Interviewer: The target is small ribosomal subunit protein bS20, from the PVC group: MPHHQAQKKSLRQDAKRYERNRSAKSRVRTLEKKLRATLAKGDVEGARAQFKDVQKALDHAKSRKLLKAETVSRKKGQLAKHVNALAASSAQ

The starting binder is this nanobody: QVQLVESGGGLVQPGGSLRLSCAASGFSFIMFDFAWFRQAPGKEREGVSWLEALSGRATYVDSVKDRFTISRHNANNTVYLQMNMLKPEDTAIYYCAAFIELYEDDPNLDEAYWGQGTQVTVSS

Structure prediction before any mutation:
């Protein structure tokens, strides 16, 4: 089947694109996991630093069109809410 | 060392009540959402109730709505499930789960902490 070889080549290109996109999403997930662990420990300064890292990763995913700008803005706001809540509880 | 310890399970007659407790330690309690799950013999684990950390909003599966109440006491790092009007169908092992939901509608239960479970049996 001559179409079989053309289909295999197309699947390889799709796999490469999928792997790059999966990698960018994996970076965001990895940084979110780190932030969750730091919030769980109650480490305010660590959470602030990691919040910056997550924001950068979200902006990168936006630039690759993996996330819409509205979604990234909403996620940044939700992350800030968690970091601010931790900071407020620690000040008491 | 993160720990969740459930207690308060037991044998109760239909129509009876039980209060489950989930004692938490080793983390910043106020940052966590809590949920109760249950697993009956031969069935998949199912969510029962959910308590959001920041909003305080409680959610219930329809089958327990108006019978069960989830609450938290921050002073003693404990979450409760008050179970009233118990039915034989409520028989299960009940599990407490704790997680940080960074985004609405993305609970990420793969990163949840789980207790060991407490048995609830509703039988005549």
């Amino acid at each position: 089947m001559p179409h079989h070889q053309a289909q295999k080549k197309s699947l390889r290109q799709d796999a490469k694109r999928y792997e790059r996109n999966r990698s960018a999403k994996s970076r965001v997930r990895t940084l979110e996991k780190k932030l969750r662990a730091t919030l769980a420990k109650g480490d305010v300064e660590g959470a602030r630093a990691q919040f910056k890292d997550v924001q950068k990763a979200l902006d990168h995913a936006k630039s690759r069109k993996l996330l819409k700008a509205e979604t990234v803005s909403r996620k940044k706001g939700q992350l800030a809410k968690h970091v601010n809540a931790l900071a407020a509880s620690s000040a008491q | 060392q993160v720990q969740l310890v459930e207690s308060g399970g037991g044998l109760v007659q239909p129509g009876g009540s039980l209060r489950l407790s989930c004692a938490a330690s080793g983390f910043s309690f106020i940052m966590f959402d809590f949920a109760w799950f249950r697993q009956a013999p031969g069935k998949e684990r199912e969510g029962v109730s959910w308590l959001e950390a920041l909003s305080g909003r409680a959610t219930y599966v329809d089958s327990v709505k108006d019978r069960f109440t989830i609450s938290r006491h921050n002073a003693n790092n404990t979450v409760y499930l008050q179970m009233n009007m118990l039915k034989p169908e409520d028989t299960a092992i009940y599990y407490c789960a704790a997680f940080i939901e960074l985004y609405e509608d993305d609970p990420n239960l793969d990163e949840a902490y789980w207790g060991q479970g407490t048995q609830v049996t509703v039988s005549s």

Where do they meet?

Designer: On a mostly helical surface spanning target Glu32 to Gly42 and Lys75 to Ser89, which all three of the binder's CDR loops touch. Numbering runs sequentially along each chain, without an antibody scheme. Every structure and shift in binding here comes from computation, not measurement.

Interviewer: Binder Leu102, in CDR3, rests against target Glu32, Arg36, Leu79 and His82. What does L102Q do?

Designer: Predicted affinity falls sharply, and no reliable bound arrangement emerges. Glutamine probably puts a polar amide where the target's helices favor a hydrophobic group.

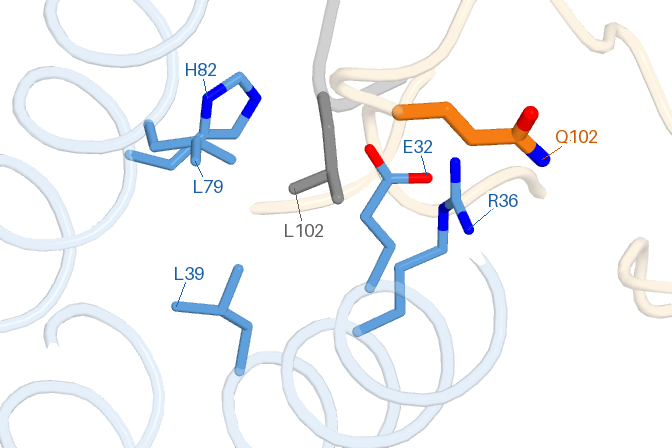
L102Q overlaid on the earlier pose, with the old side chain gray, the new one orange, and target Glu32, Arg36, Leu79 and His82 blue. Each close-up shows one of several predicted models, with close polar atoms joined by dashes; the text goes by what most predictions agree on, which may be fewer bonds.

Interviewer: In CDR1, Ser28 forms a backbone-to-backbone hydrogen bond with target Ala40, while Met31 touches target His82, Ala85 and Leu86. What about S28I with M31I?

Designer: Predicted affinity falls. The binder shifts, with Ile28 keeping the bond and adding contact with target Gly42 and Leu86. Ile31 meets target Leu39 and Leu86 but leaves His82 and Ala85. That lost reach may matter, though either change could be responsible.

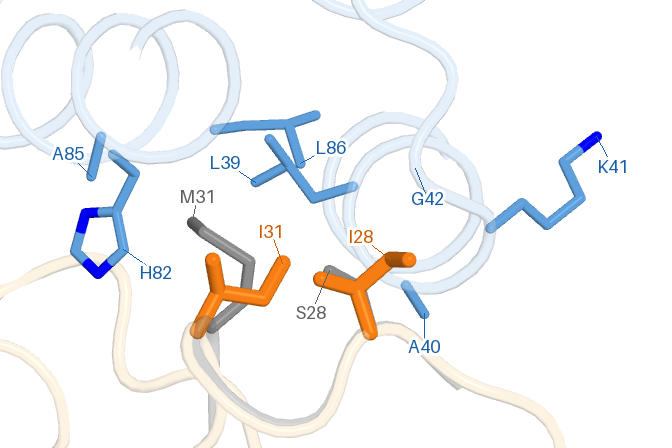
S28I and M31I beside target Leu39, Ala40, Gly42, His82 and Leu86.

Interviewer: In CDR3, Tyr103 hydrogen-bonds to target Glu32 and lies against it, Lys75, Gln78 and Leu79. Binder Glu104 only grazes Gln78. How do Y103F and E104Q fare?

Designer: There is a large fall in predicted affinity. Phe103 keeps the packing without the hydrogen bond, Gln104 stays peripheral, and the binder moves, separating its Leu102 from target Glu32. The missing hydroxyl is a plausible cause, but so is removing a negative charge near this basic target.

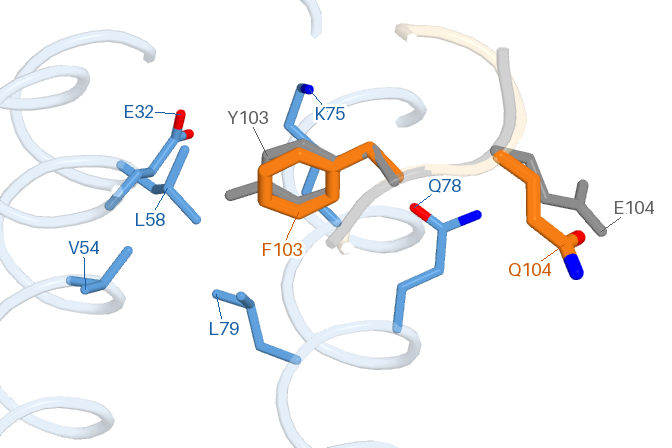
Y103F and E104Q with target Glu32, Lys75, Gln78 and Leu79.

Interviewer: Phe27 in CDR1 leans on target Ala40. What happens with F27H?

Designer: Predicted affinity falls steeply, leaving the binder's placement uncertain. The more polar histidine may pack less well or support the loop poorly.

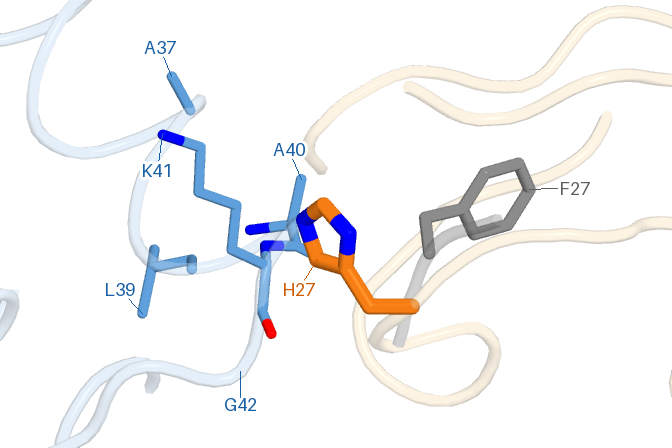
F27H overlaid on the earlier pose, near target Leu39, Ala40 and Lys41.

Interviewer: And S28W, at the serine whose backbone bonds to target Ala40?

Designer: Predicted affinity falls a long way, with no dependable model of the complex. Tryptophan is probably too bulky where the backbones approach so closely.

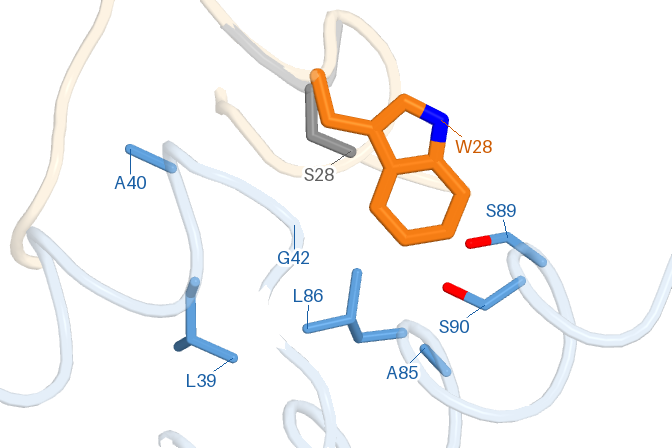
S28W overlaid on the earlier pose, near target Ala40, Gly42, Leu86 and Ser89.

Interviewer: S28T changes that same serine, together with N108V in CDR3, where asparagine touches target Arg36. What follows?

Designer: Predicted affinity rises, and this design becomes the baseline. Thr28 retains the backbone bond and adds hydrogen bonds to the backbone of target Ala40 and Gly42. Val108 still touches Arg36, although the binder shifts and its Ile100 loses a backbone bond to that arginine. Threonine's branching may hold its hydroxyl in a useful orientation, but valine could also contribute.

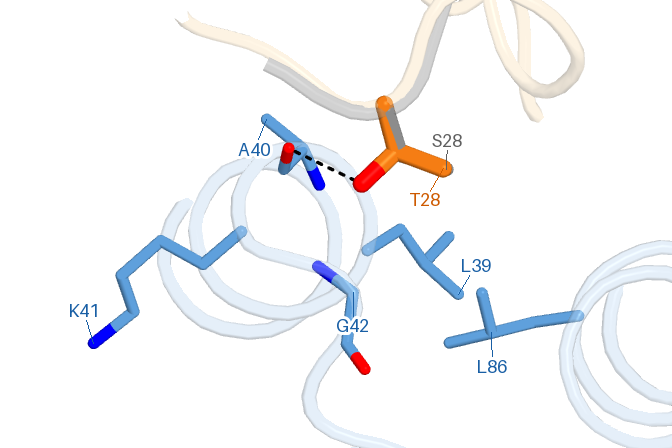
S28T beside target Ala40, Lys41 and Gly42.

Interviewer: Glu101 in CDR3 bonds through its backbone to target His82. What does E101T bring?

Designer: A rise in predicted affinity, so it joins S28T and N108V in the baseline. The bond persists, binder Leu54 gains contact with target Ala85, and binder Glu104 gains a backbone bond to target Gln78. Threonine may work indirectly, by settling the loop.

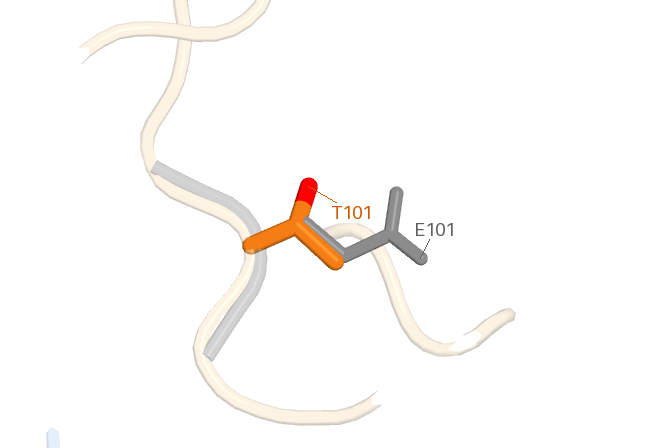
E101T, with no target residue close enough to be drawn.

Interviewer: What about M31I alone, replacing the methionine against target His82, Ala85 and Leu86?

Designer: Predicted affinity falls sharply. Ile31 trades His82 for target Leu39. Binder Thr28 picks up Leu86 but loses its side-chain bond to target Ala40, and binder Leu54 leaves Ala85. A shorter, branched side chain seems unable to match methionine's reach and fit.

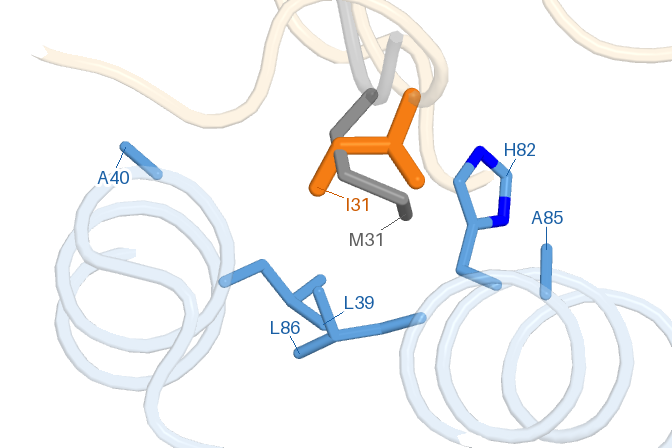
M31I among target Leu39, Ala40, His82, Ala85 and Leu86.

Interviewer: Suppose that same M31I comes with D33S, at a CDR1 aspartate with no lasting target contact?

Designer: The fall in predicted affinity is again large. Ile31 makes the same trade, and Ser33 stays out of contact. Binder Thr28 and Leu102 gain target Leu86 and Leu35 respectively, but Thr28 loses its hydrogen bonds to the target. Extra packing apparently cannot compensate.

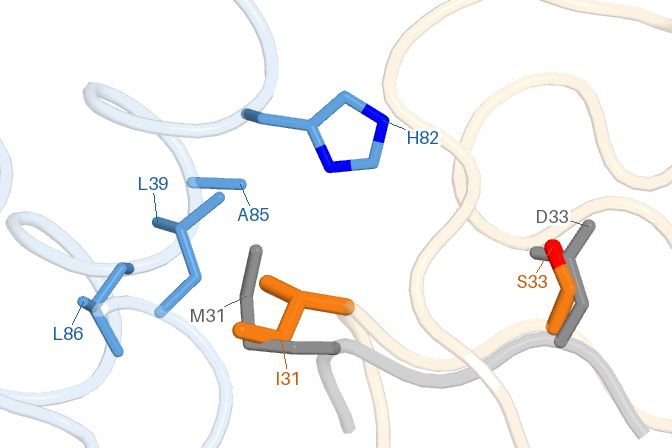
M31I and D33S with target Leu39, His82, Ala85 and Leu86.

Interviewer: Asp106 in CDR3 has no consistent partner on the target. What does D106E do?

Designer: Predicted affinity holds about level, and the baseline stays. The longer Glu106 forms a salt bridge with target Lys75, and binder Phe27 regains firmer contact with target Ala40. The bridge may only repay the cost of shedding water and restraining flexible side chains.

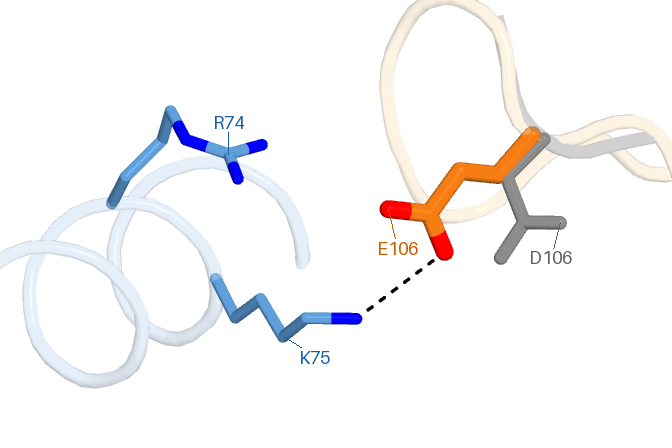
D106E near target Arg74 and Lys75.

Interviewer: In the baseline, CDR3's Glu111 touches target Lys33 and forms a salt bridge with Arg36. And E111D?

Designer: Predicted affinity is essentially unchanged, so glutamate stays. Asp111 keeps the bridge and gives up Lys33, suggesting that contact adds little.

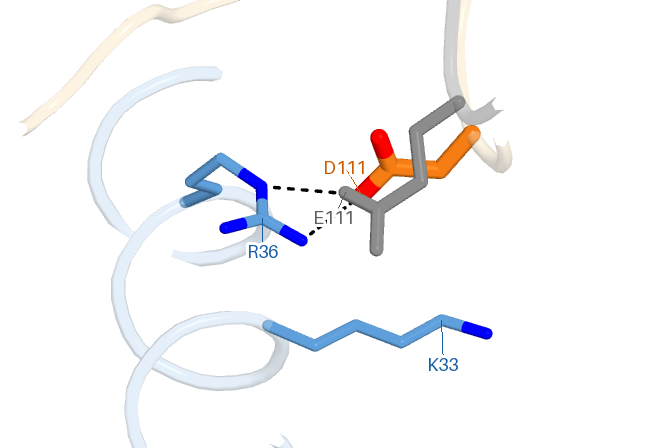
E111D beside target Lys33 and Arg36.

Interviewer: How does M31I combine with D106E, changing the methionine on target His82, Ala85 and Leu86 and the unpartnered aspartate?

Designer: Predicted affinity falls. Glu106 bridges to target Lys75, but Ile31 again swaps His82 for target Leu39, and binder Thr28 loses its side-chain bond to target Ala40. The fall is smaller than with M31I alone, so the bridge may offset some damage.

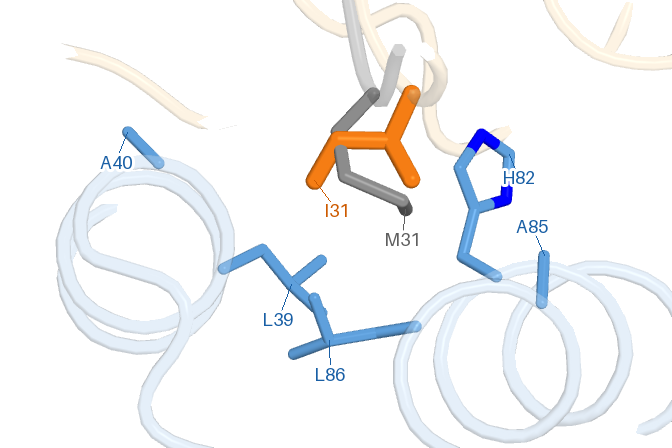
M31I with target Leu39, Ala40, His82, Ala85 and Leu86.

Interviewer: M31S replaces that methionine too, while Y103I replaces the tyrosine against target Glu32, Lys75, Gln78 and Leu79. What is the result?

Designer: Predicted affinity falls heavily, and the binder cannot be placed with confidence. Both changes shrink side chains with broad contacts, probably removing too much packing, though their shares are unknown.

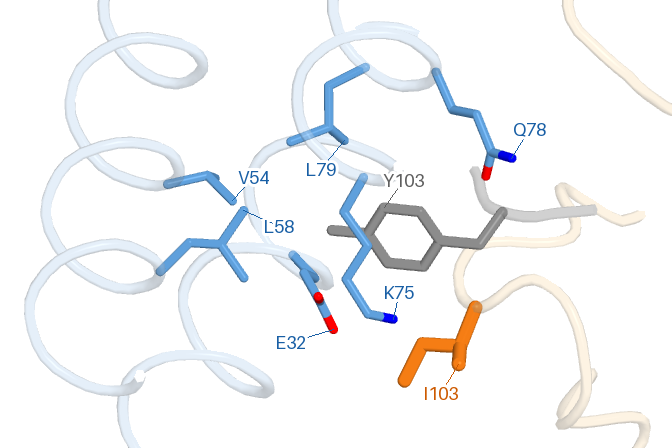
Y103I overlaid on the earlier pose, near target Glu32, Lys75, Gln78 and Leu79.

Interviewer: Binder Val108 sits against target Arg36. What about V108E?

Designer: Predicted affinity falls. Glu108 touches Arg36 without forming a salt bridge, while binder Glu111 moves its bridge from Arg36 to target Lys33. Binder Ile100 recovers its backbone bond to Arg36, but binder Leu54 loses target Ala85. The added charge may disturb an existing pairing without supplying its own.

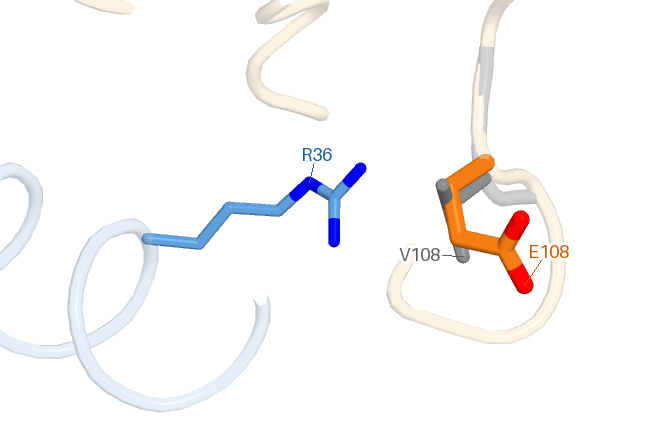
V108E beside target Arg36.

Interviewer: Binder Phe27 only brushes target Ala40 in the baseline, while Ile100 in CDR3 covers target Arg36, Leu39 and Ala40. What do F27L and I100T do?

Designer: Together they make predicted affinity fall sharply. Leu27 remains marginal, and Thr100 loses Leu39. As the binder shifts, its Met31 leaves target Ala85 and its Leu102 leaves target His82. Polar threonine may weaken the hydrophobic center, though losing the aromatic ring could matter too.

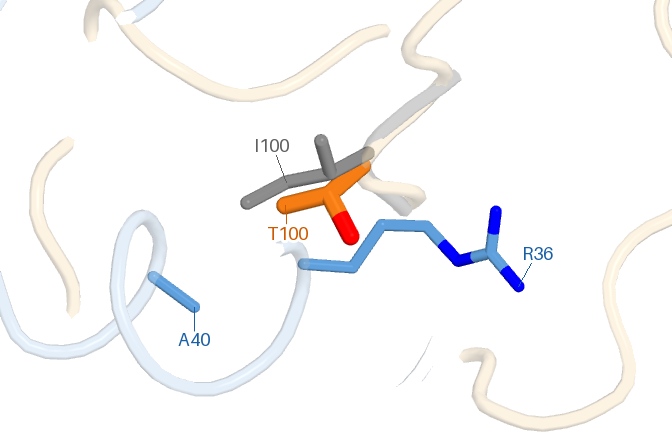
I100T near target Arg36 and Ala40, with the old binder overlaid on the new pose.

Interviewer: Leu54 in CDR2 touches target Lys81, His82 and Ala85, and binder Leu102 touches target Glu32, Arg36, Leu79 and His82. How about L54N with L102V?

Designer: Predicted affinity falls far below the baseline, with no trustworthy contacts to inspect. Asparagine adds polarity and valine shortens reach, so either could undermine the packing around His82.

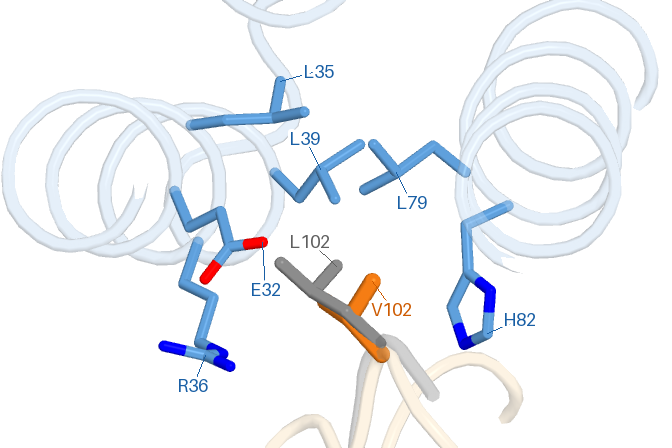
L102V among target Glu32, Leu35, Arg36, Leu79 and His82.

Interviewer: Pro107 in CDR3 makes no sustained target contact. What happens with P107I?

Designer: Predicted affinity stays about the same, and proline is kept. Ile107 also finds no steady partner. The binder shifts, its Asp105 gaining a salt bridge to target Arg74 while its Leu54 loses target Ala85, and these effects may cancel.

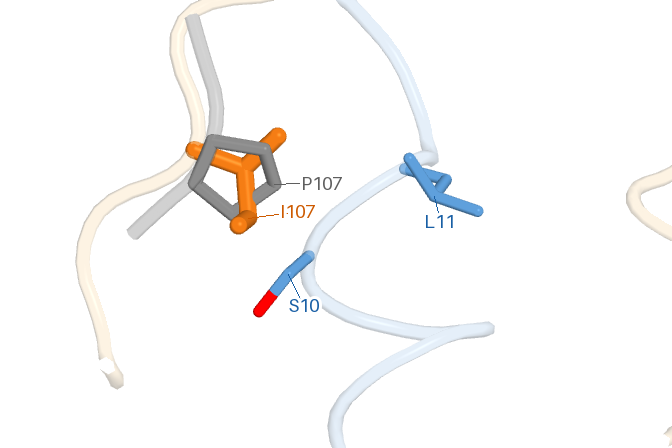
P107I with target Ser10 and Leu11, the old binder overlaid on the new pose.

Interviewer: Which design comes out best overall?

Designer: The one carrying S28T, E101T and N108V. Its predicted affinity is far above the start, and its interface is modelled with confidence. Its sequence is: QVQLVESGGGLVQPGGSLRLSCAASGFTFIMFDFAWFRQAPGKEREGVSWLEALSGRATYVDSVKDRFTISRHNANNTVYLQMNMLKPEDTAIYYCAAFITLYEDDPVLDEAYWGQGTQVTVSS

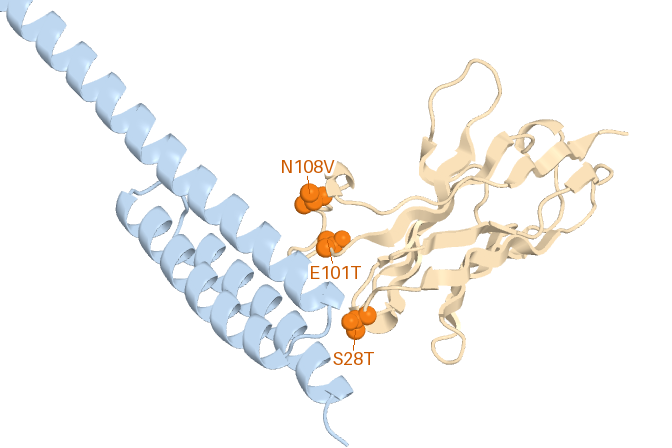
The whole final complex, with the target pale blue, the binder pale orange, and the S28T, E101T and N108V side chains as orange spheres.

Interviewer: So what does this target want from a binder?

Designer: The predictions favor hydrophobic packing across its helices. That means long, flexible Met31 against target His82, Ala85 and Leu86, and Leu102 between target Arg36 and Leu79. Binder Leu54, Ile100 and Tyr103 extend that surface, with tyrosine's hydroxyl bonding to target Glu32, although the evidence for those three comes from paired changes.

Around this center, they favor binder Phe27, Thr101, and the pairing of Val108 with Thr28, whose small side chain bonds to the target's backbone at Ala40 and Gly42. They argue against tryptophan at binder position 28, isoleucine at 31, histidine at 27, glutamine at 102 and glutamate at 108. An extra salt bridge at the edge, by itself, brings little predicted benefit.